Engineer: What surface does this nanobody cover on the HPF/RaiA family ribosome-associated protein from a Candidatus Woesearchaeota archaeon?

The target is: MNEIQYSGISDLNEEERDTLNEISSKSYEKIKNLLKKDDTTVSVHIKTYRQKGEKKKYSVTVKALAPATSIFRSGTTNWIFANALNDAFDRVQNEIKNHFKM

The starting binder is: QVQLQESGGGLVQPGGSLRLSCAASGRTGNNYTMGWFRQAPGKGREFVASIRWKSGITDYTDSVKGRFTISRDNAKNTMYLQMNNLKPEDTATYYCARGLLSYHADSEEMYFHWGQGTQVTVSS

Predicted structure:
């Protein structure tokens, strides 16, 4: 079973939801491989802030955990959704690598 | 952009069978969820079945387990729903959908590309 949990996605348009799925599903597989646990859970929480001229700013929180592991988490903010996502996931992956001396 | 096209609906007697198809075009990636939902007149849209495209893992609502089978053909970029032992309560418009790779694959909110629907009528 896939263990990605999403919250705060109601304000995302179709393009943003496609971006979310592509980045998150790739990153989930990397995180699962780094933790070496089939039942790894990843939670992705999105906050969207509307600014001047309807431009959106994105806050992304990523949390990863598996049975008998530490919880690994990050939070990022960016005007570009893909950048916020990639940065949040990259930080979690780096925390896992540092924890296990990879 | 993704476009979804259902086919295979029709009128069938109780106990009969139908096979629905959902052809996807456009951006095709491989790590997403596809699903079937249905809506009877005057009712909300309800989950029927889902398949994680890459892994092949499937889920079904309880009322269709053992009677319906979801499957996929990667080469044709097409999802199928084989419906056996059909009952009058299966009468509905059936929609295919594509969405997030998520634990909550039975939640309508996780799907953001939808087909136009195909009618299935089970009547003597």
């Amino acid at each position: 079973m896939n263990e990605i949990q999403y919250s705060g996605i109601s304000d995302l348009n179709e393009e943003e939801r496609d971006t979310l799925n592509e980045i998150s599903s790739k990153s989930y597989e990397k995180i699962k491989n780094l933790l070496k646990k089939d039942d790894t859970t990843v939670s992705v929480h999105i906050k969207t802030y509307r600014q001047k001229g309807e431009k959106k700013k994105y806050s992304v929180t990523v949390k990863a955990l598996a049975p008998a592991t530490s919880i690994f988490r990050s939070g990022t903010t960016n005007w570009i959704f893909a950048n916020a996502l990639n940065d949040a996931f990259d930080r979690v992956q780096n925390e896992i690598k540092n924890h296990f001396k990879m | 952009q993704v476009q979804l096209q259902e086919s295979g609906g029709g009128l069938v007697q109780p106990g009969g069978s139908l096979r629905l198809s959902c052809a996807a075009s456009g951006r095709t990636g491989n790590n997403y969820t596809m699903g079937w939902f249905r809506q009877a007149p005057g009712k909300g849209r309800e989950f029927v079945a889902s398949i994680r495209w890459k892994s092949g893992i499937t889920d079904y609502t309880d009322s269709v387990k053992g009677r319906f089978t979801i499957s996929r053909d990667n080469a044709k970029n097409t999802m199928y729903l084989q419906m056996n032992n059909l009952k009058p309560e299966d009468t509905a418009t059936y929609y295919c959908a594509r969405g997030l790779l998520s634990y909550h694959a039975d939640s309508e909110e996780m799907y953001f590309h939808w087909g136009q629907g195909t009618q299935v009528t089970v009547s003597s």

Analyst: It covers one face of a helix, the neighboring strand and nearby loops. All structures and binding effects described here are computed predictions, not measurements. Numbering is sequential along each chain, without an antibody scheme.

In the binder's CDR3 loop, L100 lies against target Y6, L20 and N21, while S102 and Y103 hydrogen-bond to the strand at target I4. Binder F112 and H113 cover the helix's charged E14, R17 and D18. From CDR1, N31 reaches target N21 and S25.

Engineer: Does the Y103R mutant bind more tightly than the starting design?

Analyst: Yes, it is predicted to bind more tightly. Arginine keeps tyrosine's backbone hydrogen bond with target I4 and adds a salt bridge to E3, so complementary charge probably helps. Binder R27 also gains a salt bridge with target D18, and binder N30 a hydrogen bond to target E22. This becomes the working design.

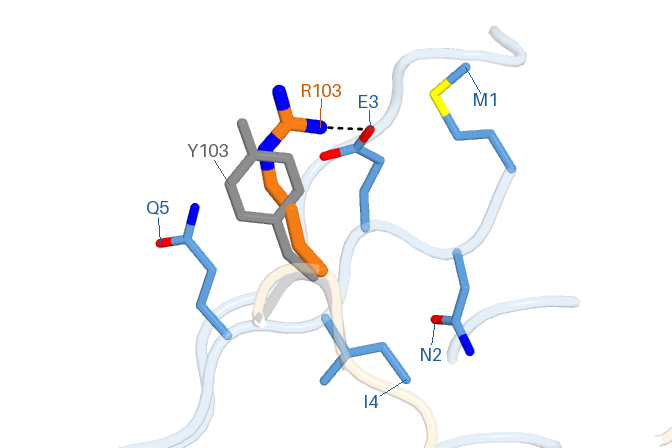
Y103R, with the old side chain gray, the new one orange, and target M1, N2, E3, I4 and Q5 blue. In every panel, a dashed line is a polar contact in that particular model; the text follows the consensus of the predictions, so the two can differ.

Engineer: How does R27F+S102R rate: helpful, harmful or neutral?

Analyst: Very harmful, by the prediction. In the working design, CDR1's R27 pairs with target D18 and E22, and binder S102 touches target I4 and Y6. The mutant cannot be placed reliably, and neither change can be blamed alone. Both are dropped.

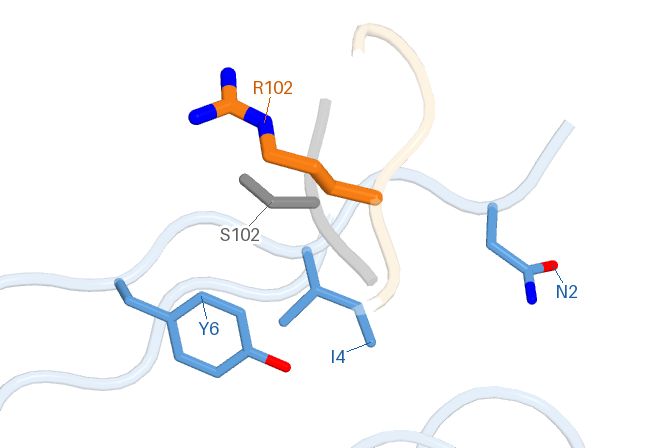
S102R beside target N2, I4 and Y6.

Engineer: Does S102N enhance binding?

Analyst: No, it reduces predicted binding. Asparagine still touches target Y6 but loses serine's hydrogen bond to the I4 backbone, and binder N30 lets go of target E22. The longer polar side chain may fit poorly beside the strand. The working design is unchanged.

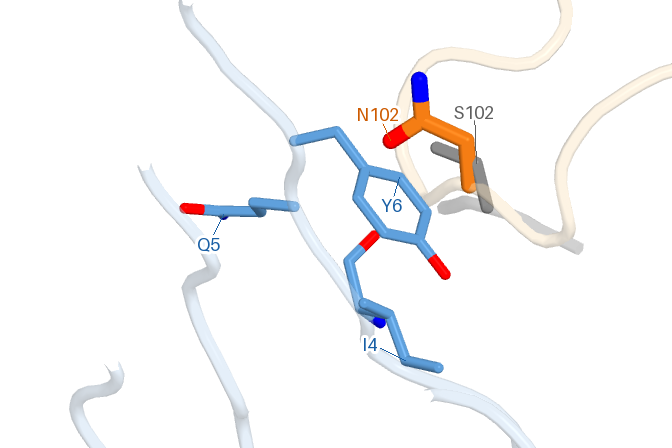
S102N with target I4, Q5 and Y6.

Engineer: Would one anticipate R98T binding less well than the working design?

Analyst: Yes, weaker binding is expected. R98, in CDR3, has no consistent contact with the target, and the mutant's placement is uncertain, so contacts don't explain this. Arginine might support the loop's shape, and it stays.

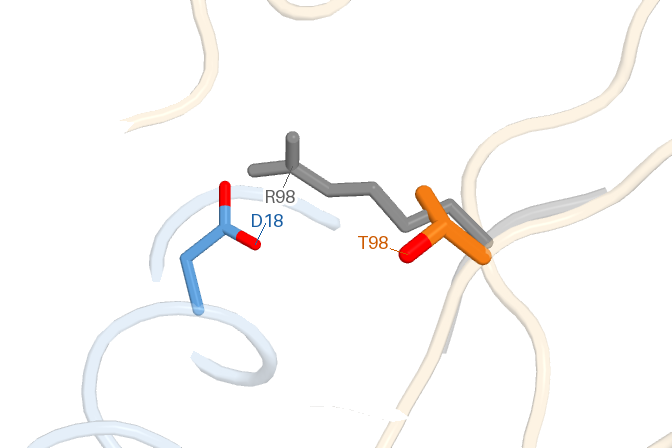
R98T with target D18.

Engineer: Does N31Q give a tighter hold?

Analyst: No, the modelled hold is looser. Glutamine keeps this CDR1 position's backbone hydrogen bond to target N21 and adds contact with S25, but the salt bridge from binder R27 to target D18 and the hydrogen bond from binder N30 to target E22 disappear. The extra length may shift its neighbors. N31 stays.

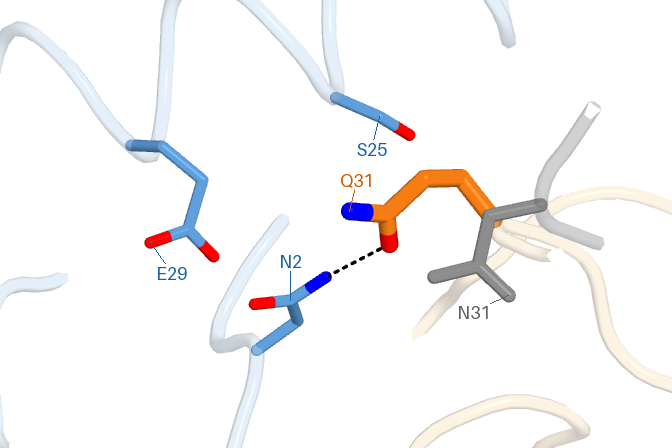
N31Q with target N2, S25 and E29.

Engineer: Does Y32K+H113W help, hurt or make no difference?

Analyst: It hurts predicted binding badly. Binder Y32, in CDR1, only grazes target N21, whereas binder H113 rests on target E14 and hydrogen-bonds to D18. No dependable arrangement emerges for the mutant, and the two effects cannot be separated. Neither change is kept.

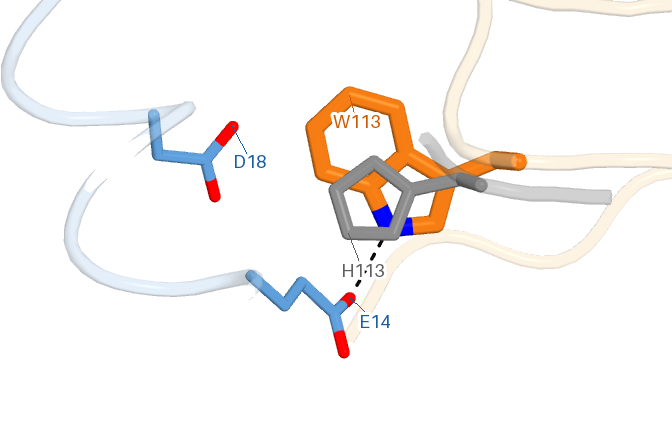
H113W beside target E14 and D18.

Engineer: Does H113F, by itself, improve binding?

Analyst: No, computed binding falls sharply, and the binder's position becomes unclear. Phenylalanine offers a ring but lacks the nitrogens that let histidine hydrogen-bond to target D18. This acidic patch probably needs a polar partner, so H113 remains.

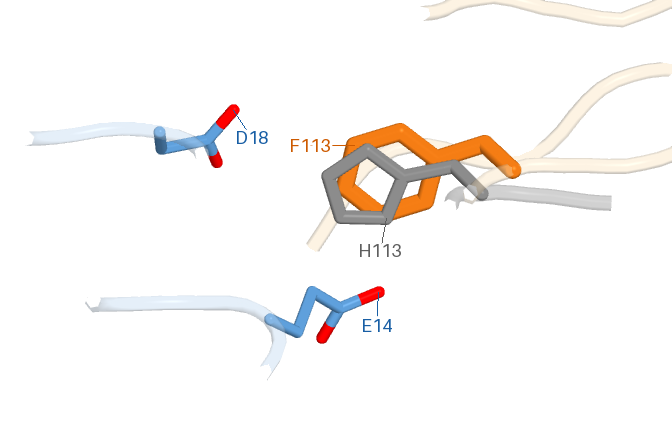
H113F beside target E14 and D18.

Engineer: Should one expect weaker binding from N30Q?

Analyst: Yes, weaker binding is predicted. In CDR1, asparagine touches and hydrogen-bonds to target E22, while glutamine makes no lasting contact. The amide group is the same, so one extra carbon probably puts it out of position. N30 is retained.

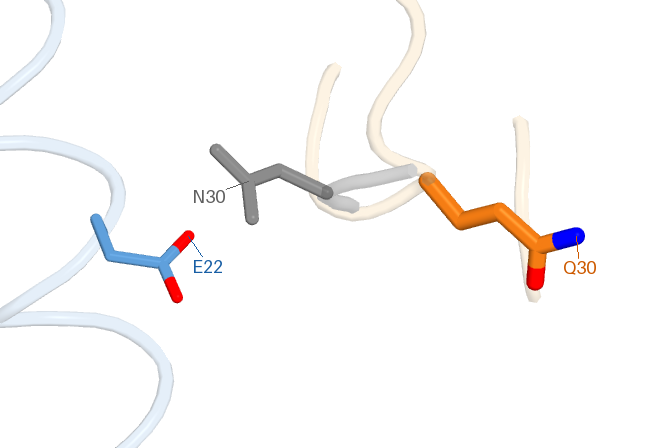
N30Q with target E22.

Engineer: Does the L100F mutant bind more tightly than the working design?

Analyst: Yes, more tightly in the prediction. Phenylalanine keeps leucine's contacts with target Y6, L20 and N21 and also reaches I9 and R17. Its broad ring appears to fill the space between strand and helix better. Binder N31 gains a hydrogen bond to target S25, although binder R27 and N30 lose their bonds to target D18 and E22, respectively. L100F joins Y103R in the working design.

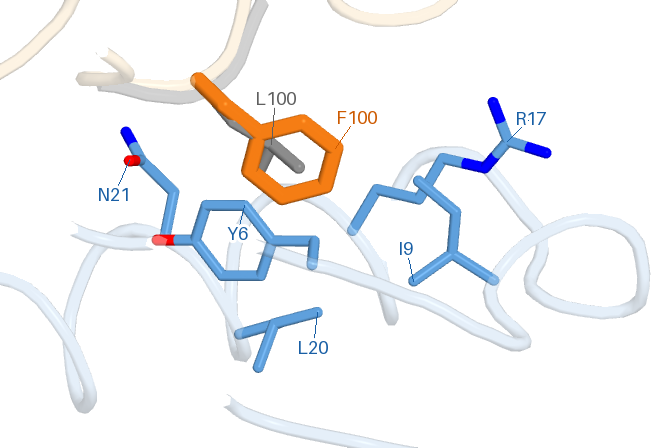
L100F among target Y6, I9, R17, L20 and N21.

Engineer: Is G99L helpful, harmful or neutral?

Analyst: It is predicted to do severe harm. This CDR3 glycine only brushes target N21, and the mutant has no trustworthy placement, so contacts say little. The loop may need glycine's small size or backbone freedom, and G99 stays.

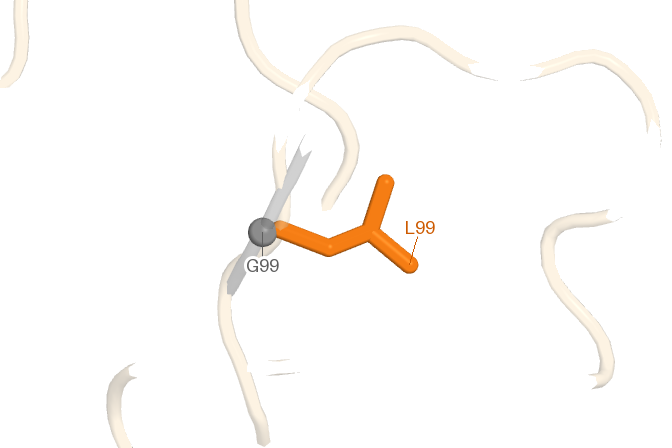
G99L laid onto the earlier design's pose, with no target residue close enough to draw.

Engineer: Does F100I enhance binding?

Analyst: No, it greatly reduces modelled binding. Phenylalanine spans the target's strand and helix, whereas the isoleucine mutant cannot be positioned with confidence. Leucine, isoleucine and phenylalanine are all hydrophobic, which suggests that reach and shape matter here. F100 is kept.

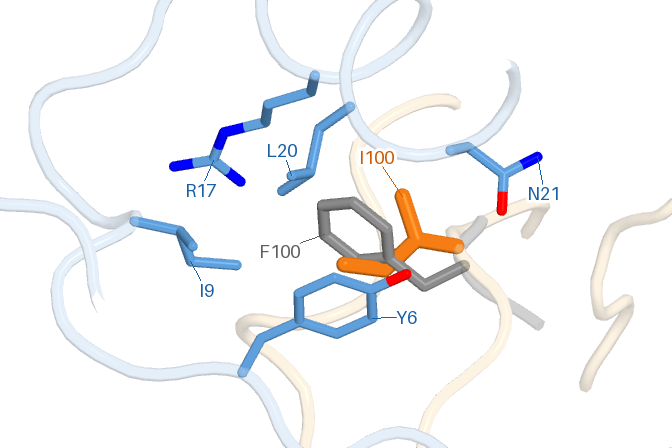
F100I among target Y6, I9, R17, L20 and N21.

Engineer: Would one anticipate F112L binding less well?

Analyst: Yes, much weaker binding is expected. Leucine lies against target R17 and D18 as phenylalanine does, and binder N31 loses its hydrogen bond to target S25. That hardly explains so large a drop, though a flat ring may cover the helix better. The change is discarded.

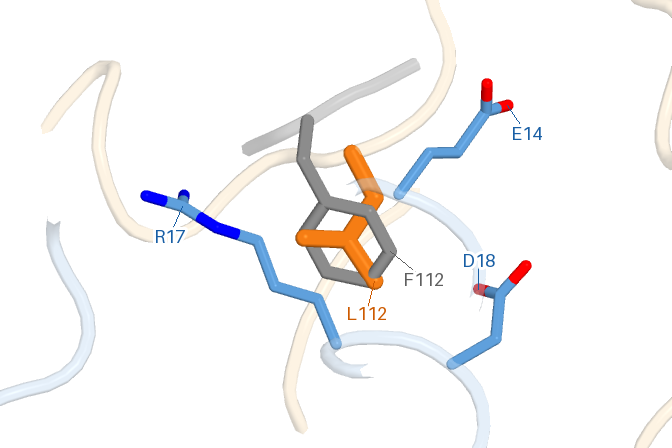
F112L with target E14, R17 and D18.

Engineer: Does S102V tighten binding?

Analyst: Yes, predicted binding is tighter. Valine trades serine's hydrogen bond to the target's I4 backbone for contact with Y6. Binder R103 also gains contact with target M1, and binder N31 leans on target S25 instead of hydrogen-bonding to it. Asparagine loses the same I4 bond and fares worse, so compact nonpolar packing may be what compensates, although that mutant lacks F100. S102V enters the working design.

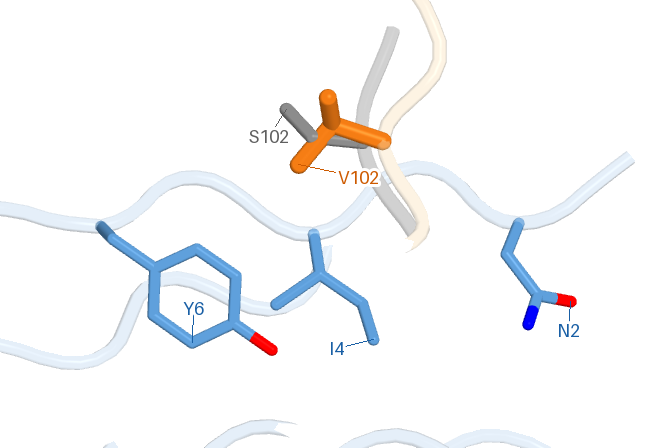
S102V beside target N2, I4 and Y6.

Engineer: How does L101Y+F112Y rate?

Analyst: It helps, according to the prediction. At binder position 101, in CDR3, tyrosine keeps the backbone bond to target N21 and touches S25 in place of N2. Binder Y112 preserves the packing against target R17 and D18 and adds hydrogen bonds to D18 and the R17 backbone, plausibly through its hydroxyl.

Elsewhere, R52 in the binder's CDR2 takes over R103's salt bridge with target E3, binder V102 moves from target Y6 to N2, and binder N31 regains its bond to target S25. Neither change can take the credit alone, and both are carried forward.

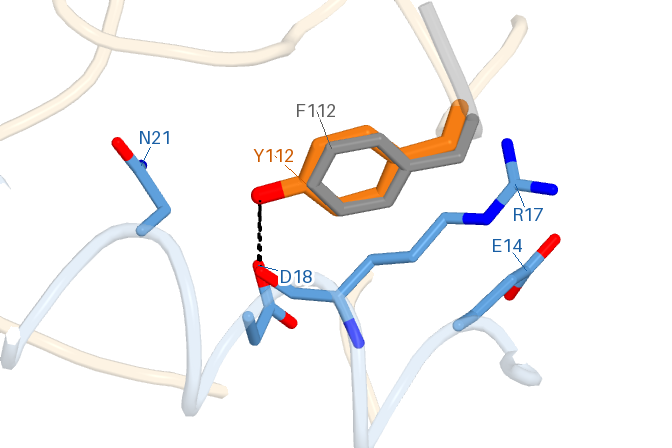
F112Y with target E14, R17, D18 and N21.

Engineer: Does Y112H enhance binding?

Analyst: No, it lowers computed binding. Histidine still touches target R17 and hydrogen-bonds to D18, but loses the bond to the R17 backbone and the packing against D18. Binder H113 also loses a hydrogen bond to target E14. The smaller ring probably lacks tyrosine's reach, and Y112 stays.

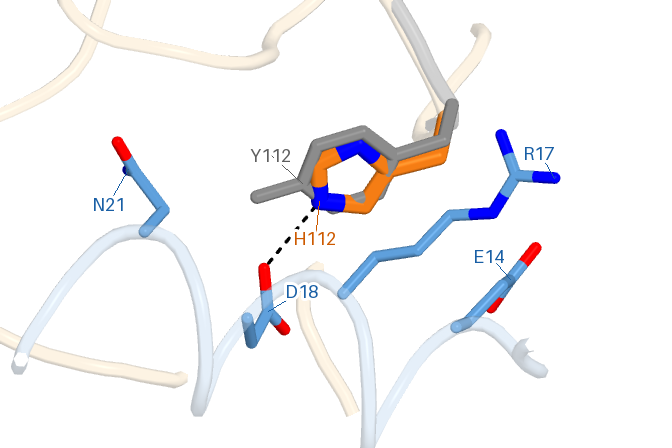
Y112H with target E14, R17, D18 and N21.

Engineer: Would Y112R be expected to bind less well than the working design?

Analyst: Yes, far weaker binding is predicted, with no reliable bound arrangement. Arginine might seem suited to target D18, but it removes the ring that covers R17 and D18, and its charge may be repelled by R17. The change is dropped.

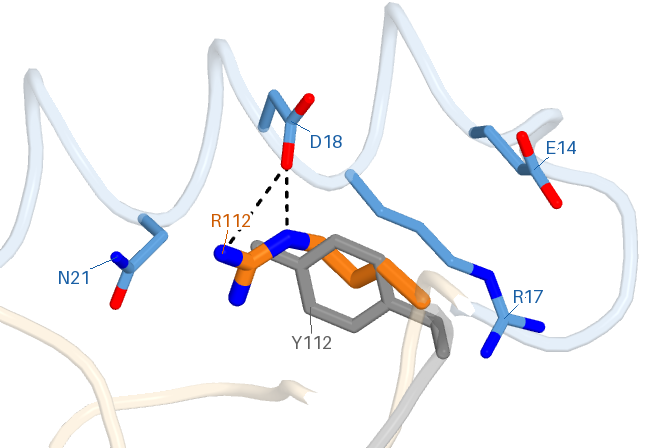
Y112R with target E14, R17, D18 and N21.

Engineer: Which design comes out best overall?

Analyst: The one carrying L100F+L101Y+S102V+Y103R+F112Y. It is predicted to bind far better than the start, and its interface is modelled with confidence.

Its sequence is: QVQLQESGGGLVQPGGSLRLSCAASGRTGNNYTMGWFRQAPGKGREFVASIRWKSGITDYTDSVKGRFTISRDNAKNTMYLQMNNLKPEDTATYYCARGFYVRHADSEEMYYHWGQGTQVTVSS

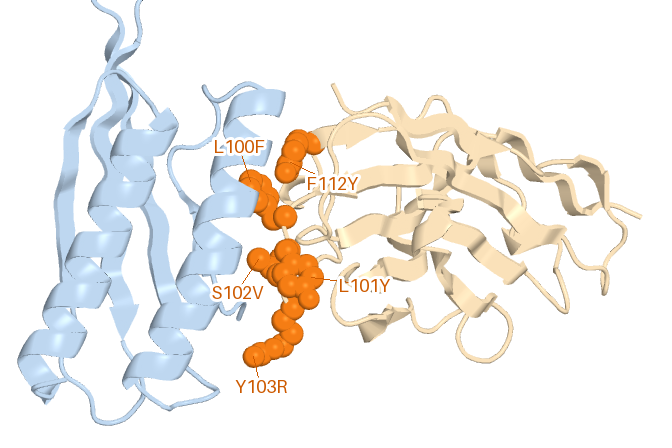
The final complex, with the target pale blue, the binder pale orange and the side chains that differ from the start as orange spheres.

Engineer: What does this target want from a binder?

Analyst: The predictions favor an interface carried mainly by CDR3, with two aromatic anchors. Phenylalanine at binder position 100 fits between the target's strand and helix, and a large ring at 112 covers target R17 and D18. Tyrosine there adds hydrogen bonds, though its advantage over phenylalanine is seen only together with Y101.

Around those anchors, they favor histidine at binder position 113 for acidic target E14 and D18, compact valine at 102, and arginine at 103 near target E3. In CDR1, asparagine is preferred to glutamine at 30 and 31.

They argue against aliphatic side chains at either anchor, histidine or arginine at 112, a nonpolar ring at 113 and asparagine at 102. They also favor keeping binder R98 and G99, even though those residues make little contact with the target.